Client: This site on a DUF1858 domain-containing protein from Lactobacillales mixes greasy side chains with charges of both signs. How does an antibody cover the former without stranding the latter away from water?

The target sequence: MIQIKATTSVYDLVQAYPEIREIMVGIGFTKIAEPGMLNSVGRFVDLTKGARLMGIPFSTIQEAFAQAGYEVITDDK

The starting Fv: VH: EVQLEQSGAELMKPGASVKISCKATGYTITYYFVEWIKQRPGHSLEWIGEIFPVFGQLYYNEKVKGKVTFTADASSNTAYMQLSSLTSEDSAVYYCARDKSGIDYWGQGTTLTVSS VL: DIELTQSPATLSVTPGDSVSLSCRASQSEFDIIHWYQQKSHESPRLLIKYAKTLESGIPSRFSGSGSGTDFTLSINSVETEDFGVYFCQQEYKTPSTFGGGTKLDIK

A model of the two together, with the target as the first chain:
Amino acid sequence: MIQIKATTSVYDLVQAYPEIREIMVGIGFTKIAEPGMLNSVGRFVDLTKGARLMGIPFSTIQEAFAQAGYEVITDDK
Amino acid sequence: EVQLEQSGAELMKPGASVKISCKATGYTITYYFVEWIKQRPGHSLEWIGEIFPVFGQLYYNEKVKGKVTFTADASSNTAYMQLSSLTSEDSAVYYCARDKSGIDYWGQGTTLTVSS
Amino acid sequence: DIELTQSPATLSVTPGDSVSLSCRASQSEFDIIHWYQQKSHESPRLLIKYAKTLESGIPSRFSGSGSGTDFTLSINSVETEDFGVYFCQQEYKTPSTFGGGTKLDIK
Repeated sequence: MIQIKATTSVYDLVQAYPEIREIMVGIGFTKIAEPGMLNSVGRFVDLTKGARLMGIPFSTIQEAFAQAGYEVITDDK
Repeated sequence: EVQLEQSGAELMKPGASVKISCKATGYTITYYFVEWIKQRPGHSLEWIGEIFPVFGQLYYNEKVKGKVTFTADASSNTAYMQLSSLTSEDSAVYYCARDKSGIDYWGQGTTLTVSS
Repeated sequence: DIELTQSPATLSVTPGDSVSLSCRASQSEFDIIHWYQQKSHESPRLLIKYAKTLESGIPSRFSGSGSGTDFTLSINSVETEDFGVYFCQQEYKTPSTFGGGTKLDIK
């Protein structure tokens, strides 16, 4: 699985892995996933903050990302 | 240099309302959660809630619902918390704080004393 | 709400001792647990984020470990400036909650 940090901005995640945008839409991150929002708000919001903003459990993000081949990690390297 | 400067200590009567300000310098509050935290003497930290200014999105702890109101003013880079219907149980130090990856910057605190 | 239980409530040590402070969460969660230090008459200061990551500017004698429900803050060779109260916080579920604190006192 591809490891991604929970602290990476949503903008940077989508830049590195474009399919993440569609995963985000699928779990309810529709507002932040819009191109204008992604380029602005998305630079300051990571997956943990996004979960709080959308009112969804972080486990929903973990499960959806894992199903697509991404492991969300908290360890800093 | 990131700083959060809070308004000064308040001495209030029961039943009154008070508004605590939290002015940020060194960054723009628009894209960060602003946290509000209460600490009564001899007690732990209590999370009151938060505001995400760009969306105007609010979350209040159920324990304080109806007691507090959060606002933010982008033009002055300042967040506010209003407490209403004050009682002696509202006597505490109140912190505003920035939440990035954890709460990395805290205001100096505002002491509120509610006495009859 | 996720309850965080810190132990011990007070820990008395001599400078130079190594110590471990415990934070136990009521639910097994992703490691969105942060540690703060609060000295007398000061605002809290972030020490450790996401259970294990040292915040910039924090001395390397501080470290975090654990996962799931059991988390530990360790201080290797306590210095006089380290005395104060330590809090853990979870941001996994709203409302965010803090532990009751561990007071680190001089023996």

Consultant: Every structure and binding outcome here is computed, not measured. H: and L: mark the antibody's heavy and light chains, target residues have no prefix, and numbering is sequential along each chain. We compare each design with the reference, the best so far, initially your Fv.

Client: What does H:S101→E + L:D31→R do?

Consultant: H:S101 grazes T7 and D46, and L:D31 grazes T74. Binding is predicted to stay about the same. L:R31 rests on T74 and forms a salt bridge with D76, but H:E101 puts negative charge near D46, so the effects may cancel. The reference stands.

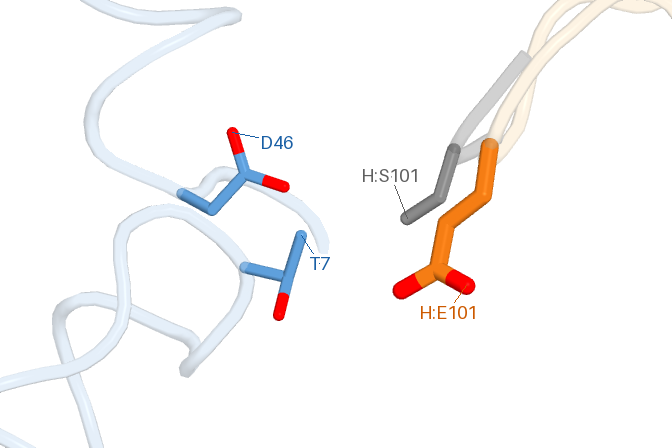
H:S101→E near T7 and D46, with the old side chain gray, the new one orange and target residues blue. Only one of the repeated predictions is pictured each time, with dashes for its possible hydrogen bonds; a bond that most other predictions lack is treated as absent in the text.

Client: And H:F33→E + H:Q57→V + L:Y92→W?

Consultant: H:F33 lies against K49, R52 and L53, H:Q57 hydrogen-bonds to the L53 backbone, and L:Y92 touches F58. The swaps are predicted to impair binding. H:E33 pairs with K49 and R52, but H:E35 loses its R52 salt bridge. Valine cannot make the side-chain hydrogen bond, and L:W92 leaves F58. The added charge apparently fails to repay these losses.

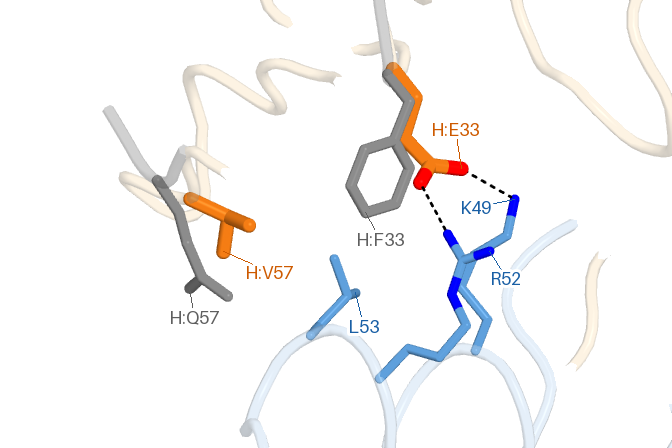
H:F33→E + H:Q57→V beside K49, R52 and L53, with the old binder laid onto the new pose.

Client: How about H:Y31→V + H:D99→P + L:Y92→L?

Consultant: H:Y31 covers V41 and F44, H:D99 bridges K49 and R52, and L:Y92 meets F58. This combination is predicted to impair binding severely, and no reliable pose emerges. Proline removes the acid and constrains the CDR-H3 backbone, making it a plausible but unproven cause.

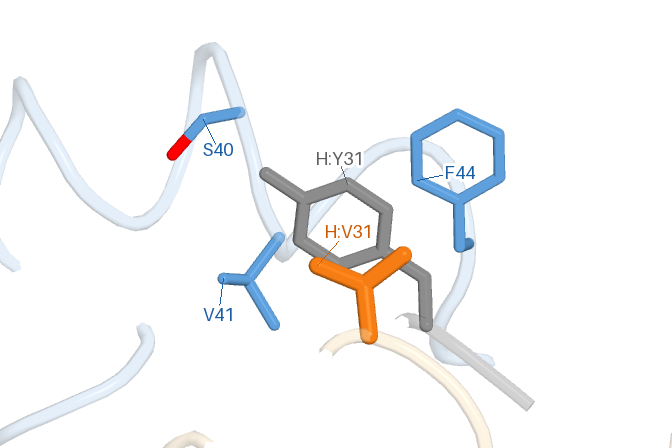
H:Y31→V with S40, V41 and F44.

Client: Suppose we take H:D99→I + L:F30→I + L:D31→N?

Consultant: H:D99 pairs with K49 and R52, L:F30 spreads over a patch including F58, Q62 and T74, and L:D31 skims T74. Predicted binding is impaired. H:I99 touches K49 without balancing its charge, L:I30 has no consistent contact, and L:N31 only brushes Q62 and T74. Losing the acid, the ring or both could explain it.

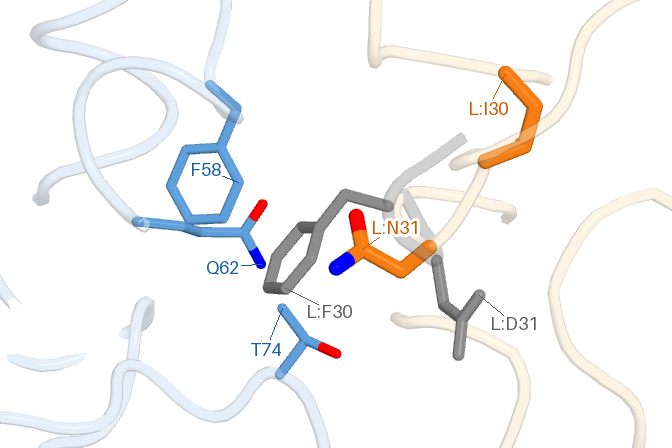
L:F30→I + L:D31→N near F58, Q62 and T74, with the old binder laid onto the new pose.

Client: What about L:D31→R + L:I32→L?

Consultant: L:D31 just reaches T74, and L:I32 sits against T48. The pair is predicted to leave binding essentially unchanged. Leucine, similar in size and chemistry, keeps the T48 contact, while L:R31 lies on T74, this time without bridging to D76. We keep the starting reference.

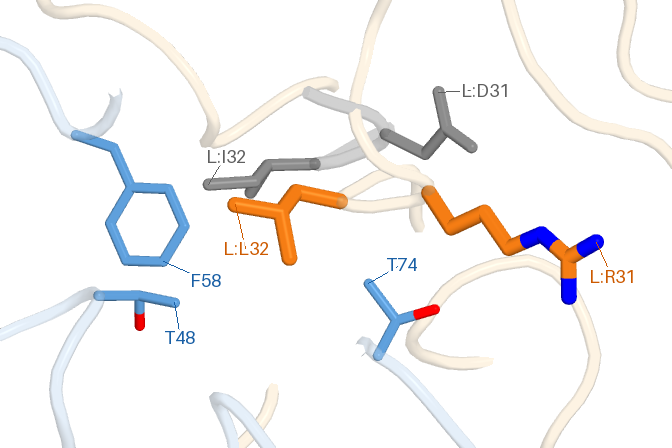
L:I32→L + L:D31→R with T48, F58 and T74.

Client: How does H:Y31→L + H:E35→Y fare?

Consultant: H:Y31 contacts V41 and F44, while H:E35 forms a salt bridge with R52. Together the swaps are predicted to impair binding. H:L31 retains only F44. H:Y35 touches and hydrogen-bonds to R52, but a neutral hydroxyl is probably a poorer partner for arginine than a carboxylate.

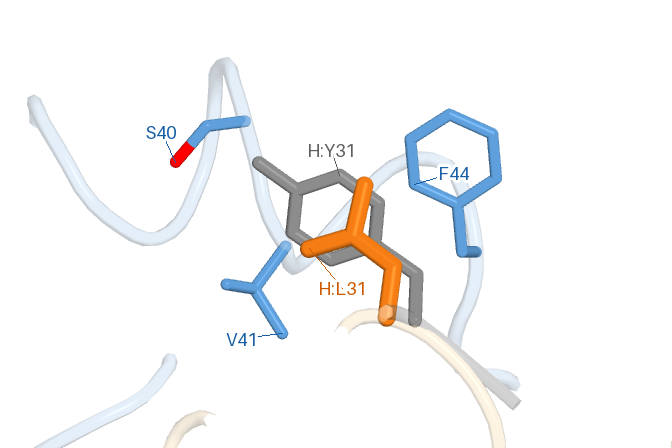
H:Y31→L beside S40, V41 and F44.

Client: And H:F55→L + L:D31→R + L:T94→Q?

Consultant: H:F55 touches K31, I32, M37, V41 and L53. L:D31 skims T74, and L:T94 has no regular partner. This design is predicted to improve binding and becomes the reference. L:Q94 now lies against R52, which may help, and L:R31 only grazes T74. Yet H:L55 keeps just L53, H:Q57 loses its hydrogen bond and L:I32 leaves T48, so contacts alone explain the gain poorly.

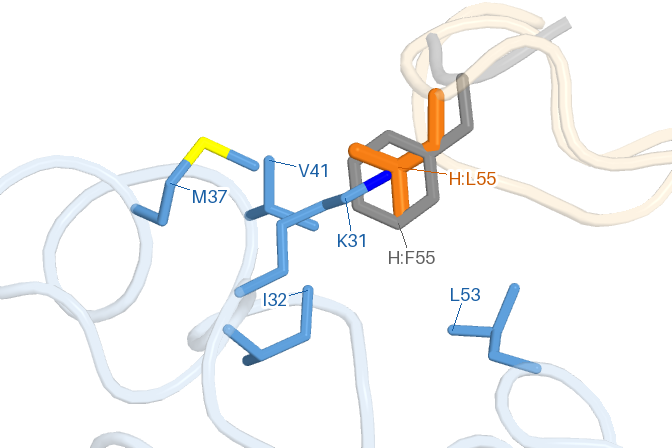
H:F55→L with K31, I32, M37, V41 and L53.

Client: What follows from H:Y32→S + H:L55→M + H:S101→R?

Consultant: H:Y32 leans on F44 and H:L55 on L53, while H:S101 brushes T7 and K49. The prediction is impaired binding. H:M55 extends to K31 and M37, and H:R101 hydrogen-bonds to the T7 backbone, but H:S32 loses F44 and H:V54 leaves V41. Uncovering that hydrophobic surface may outweigh the additions.

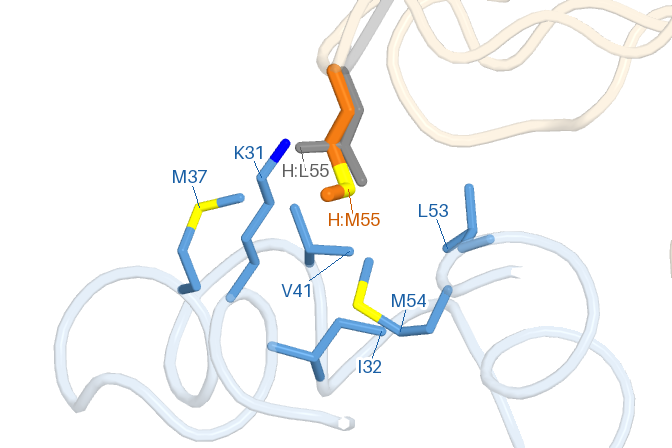
H:L55→M among K31, I32, M37, V41, L53 and M54.

Client: What of H:Y32→L + H:F52→W + L:F30→W?

Consultant: H:Y32 meets F44, H:F52 covers V41, V45 and L53, and L:F30 touches F58, Q62 and T74. These swaps are predicted to impair binding sharply. H:L32 keeps F44, but H:W52 loses V41 and L:W30 loses T74. The bulkier rings may fit badly, though such modest contact changes hardly account for so large a drop.

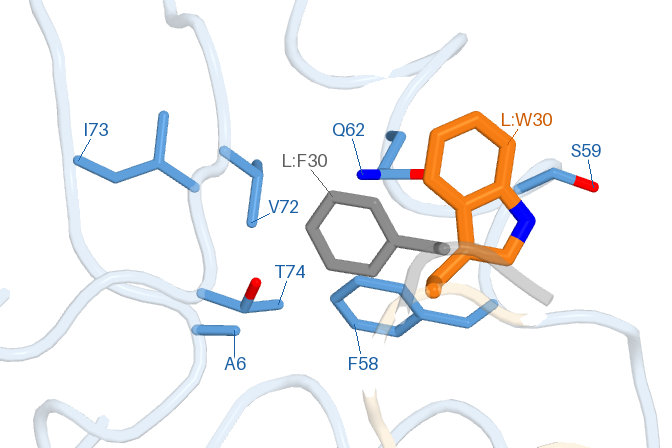
L:F30→W with A6, F58, S59, Q62, V72, I73 and T74.

Client: How about H:Y31→V + L:Y92→H?

Consultant: H:Y31 lies over V41 and F44, and L:Y92 against F58. Little change in binding is predicted, so the reference stays. H:V31 holds only F44, while L:H92 touches F58 and S59 and makes a backbone-to-backbone hydrogen bond with F58. Valine is tolerated here, which suggests it was not the main trouble in the proline design.

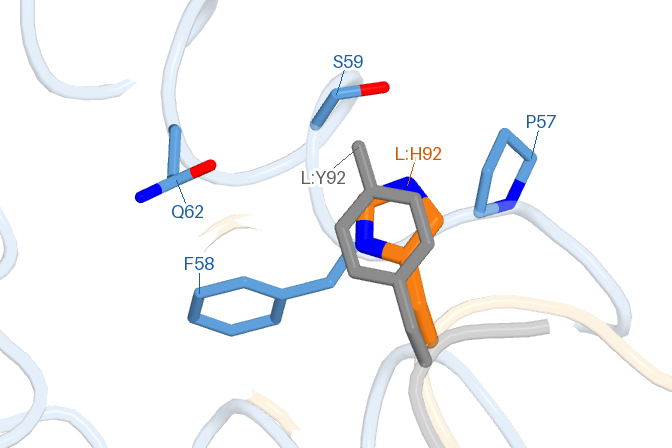
L:Y92→H near P57, F58, S59 and Q62.

Client: And H:Q57→N + H:S101→E?

Consultant: H:Q57 now touches L53 without a hydrogen bond, and H:S101 grazes T7 and K49. The pair is predicted to improve binding, and both swaps enter the reference. H:N57 restores the bond to the L53 backbone, while H:E101 merely skims T7. The shorter amide may be better placed, although no design tests it alone.

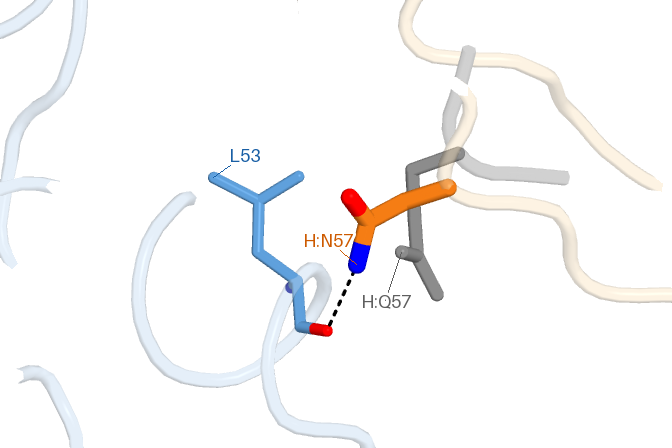
H:Q57→N beside L53.

Client: What does H:Y31→F + H:K100→Q + L:F30→M bring?

Consultant: H:Y31 covers V41 and F44, the H:K100 backbone hydrogen-bonds to K49, and L:F30 spans F58, Q62 and V72 through T74. Binding is predicted to be impaired. H:F31 preserves the tyrosine's contacts, but H:Q100 loses touch and L:M30 keeps only Q62 and T74. Glutamine has the same backbone atoms as lysine, so the missing bond may reflect a shifted loop.

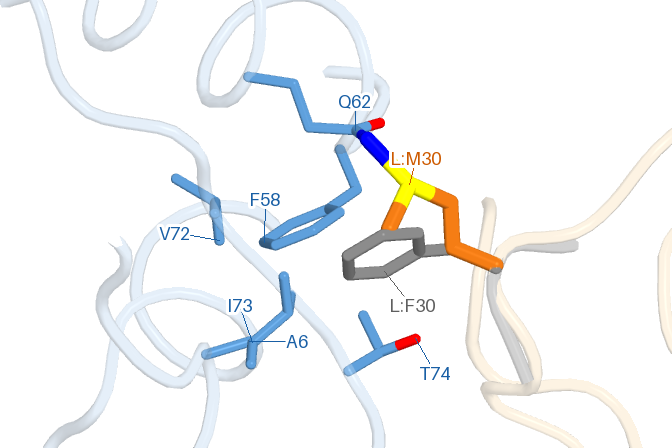
L:F30→M with A6, F58, Q62, V72, I73 and T74.

Client: Suppose H:F33→V + H:F52→N + H:D99→S?

Consultant: H:F33 adjoins K49, R52 and L53, H:F52 covers V41, V45 and L53, and H:D99 pairs with R52. The design is predicted to impair binding greatly, with no dependable pose. Removing both rings and an acid probably strips hydrophobic cover and charge pairing at once, but their shares cannot be separated.

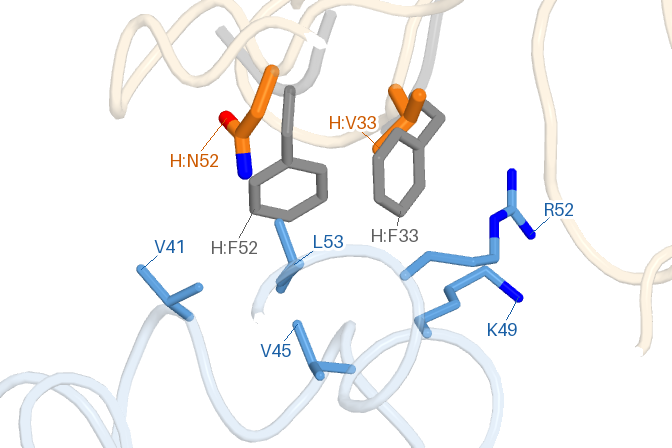
H:F33→V + H:F52→N near V41, V45, K49, R52 and L53, with the variant laid onto the earlier design's pose.

Client: How does L:K52→S + L:Y92→S + L:S96→L fare?

Consultant: L:K52 brushes D75, L:Y92 rests on F58, and L:S96 has no lasting contact. These swaps are predicted to improve binding, giving a new reference. L:S52 hydrogen-bonds to D76, the L:S92 backbone bonds to that of F58, and L:L96 grazes R52. Elsewhere, H:D99 regains K49, L:E91 bonds to T48 and L:Y50 meets T74. Smaller side chains may let the light chain settle more snugly.

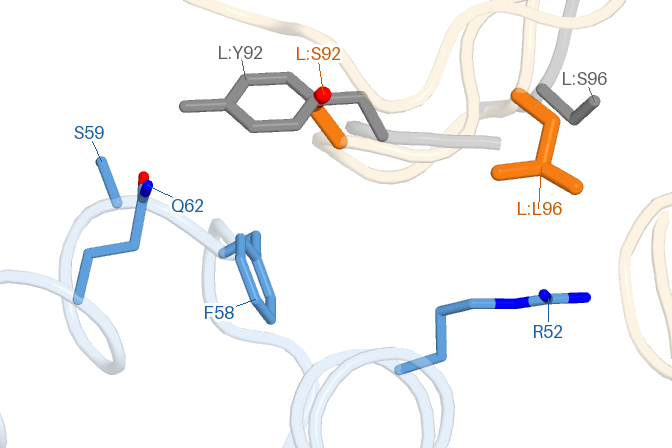
L:Y92→S + L:S96→L with R52, F58, S59 and Q62.

Client: And H:L55→Y + L:I32→F?

Consultant: H:L55 touches L53, and L:I32 now touches F58. The pair is predicted to impair binding. H:Y55 adds K31, M37 and V41, and L:F32 adds A6, T48 and T74. However, L:R31 loses its hydrogen bond to T74 and L:Y50 loses contact there too, so the new light-chain ring may displace useful neighbors.

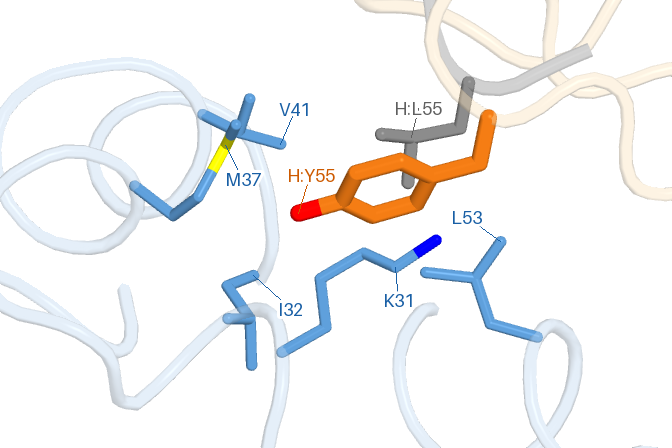
H:L55→Y among K31, I32, M37, V41 and L53.

Client: What about H:E50→R + L:F30→E + L:I32→R?

Consultant: H:E50 forms a salt bridge with R52, L:F30 by now has no stable contact, and L:I32 lies against F58. Predicted binding is badly impaired, and no trustworthy pose results. Arginine at H:50 would likely repel R52, and charge at L:32 may suit F58 poorly.

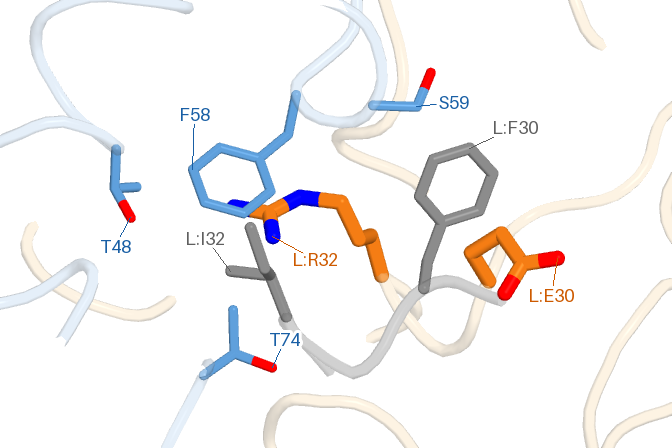
L:I32→R + L:F30→E near T48, F58, S59 and T74.

Client: Which design is best overall?

Consultant: The current reference, which carries H:F55→L + H:Q57→N + H:S101→E + L:D31→R + L:K52→S + L:Y92→S + L:T94→Q + L:S96→L. It is predicted to improve binding greatly over the start, with a confidently modelled interface.

Its sequence: VH: EVQLEQSGAELMKPGASVKISCKATGYTITYYFVEWIKQRPGHSLEWIGEIFPVLGNLYYNEKVKGKVTFTADASSNTAYMQLSSLTSEDSAVYYCARDKEGIDYWGQGTTLTVSS VL: DIELTQSPATLSVTPGDSVSLSCRASQSEFRIIHWYQQKSHESPRLLIKYASTLESGIPSRFSGSGSGTDFTLSINSVETEDFGVYFCQQESKQPLTFGGGTKLDIK

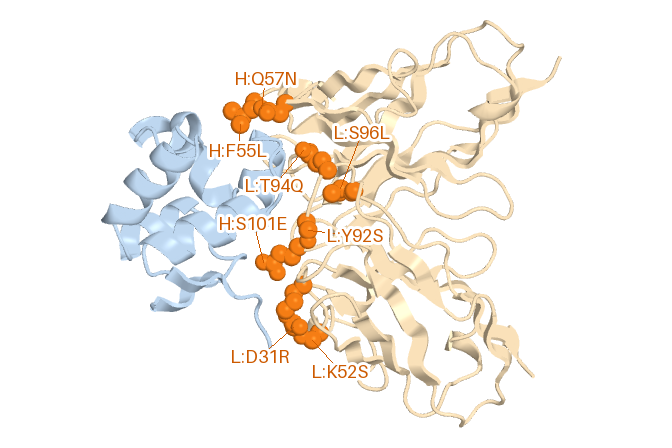
The whole final complex, with the target pale blue, the binder pale orange and side chains that differ from the start as orange spheres.

Client: So what does this target want from a binder?

Consultant: The predictions favor acids around its basic center. H:E35, H:E50, H:D99 and L:E91 all pair with R52, the last two also with K49, and L:Q94 bonds to the R52 backbone. Beside them, they favor phenylalanine at H:33 and H:52, together covering V41, V45 and L53, with H:Y32 on F44. H:31 tolerates a smaller hydrophobic side chain.

Toward the edges, they favor compact residues and well-placed hydrogen bonds: H:L55 and H:N57 at L53, L:I32 and L:S92 at F58, and L:S52 at D76. Since swaps come in groups, individual credit remains uncertain.

Avoid removing or reversing the acids facing R52, or trading the central rings for small or polar side chains. Be wary, too, of adding bulk simply to touch more of the target, since broader contact at H:55 and L:32 comes with weaker predicted binding.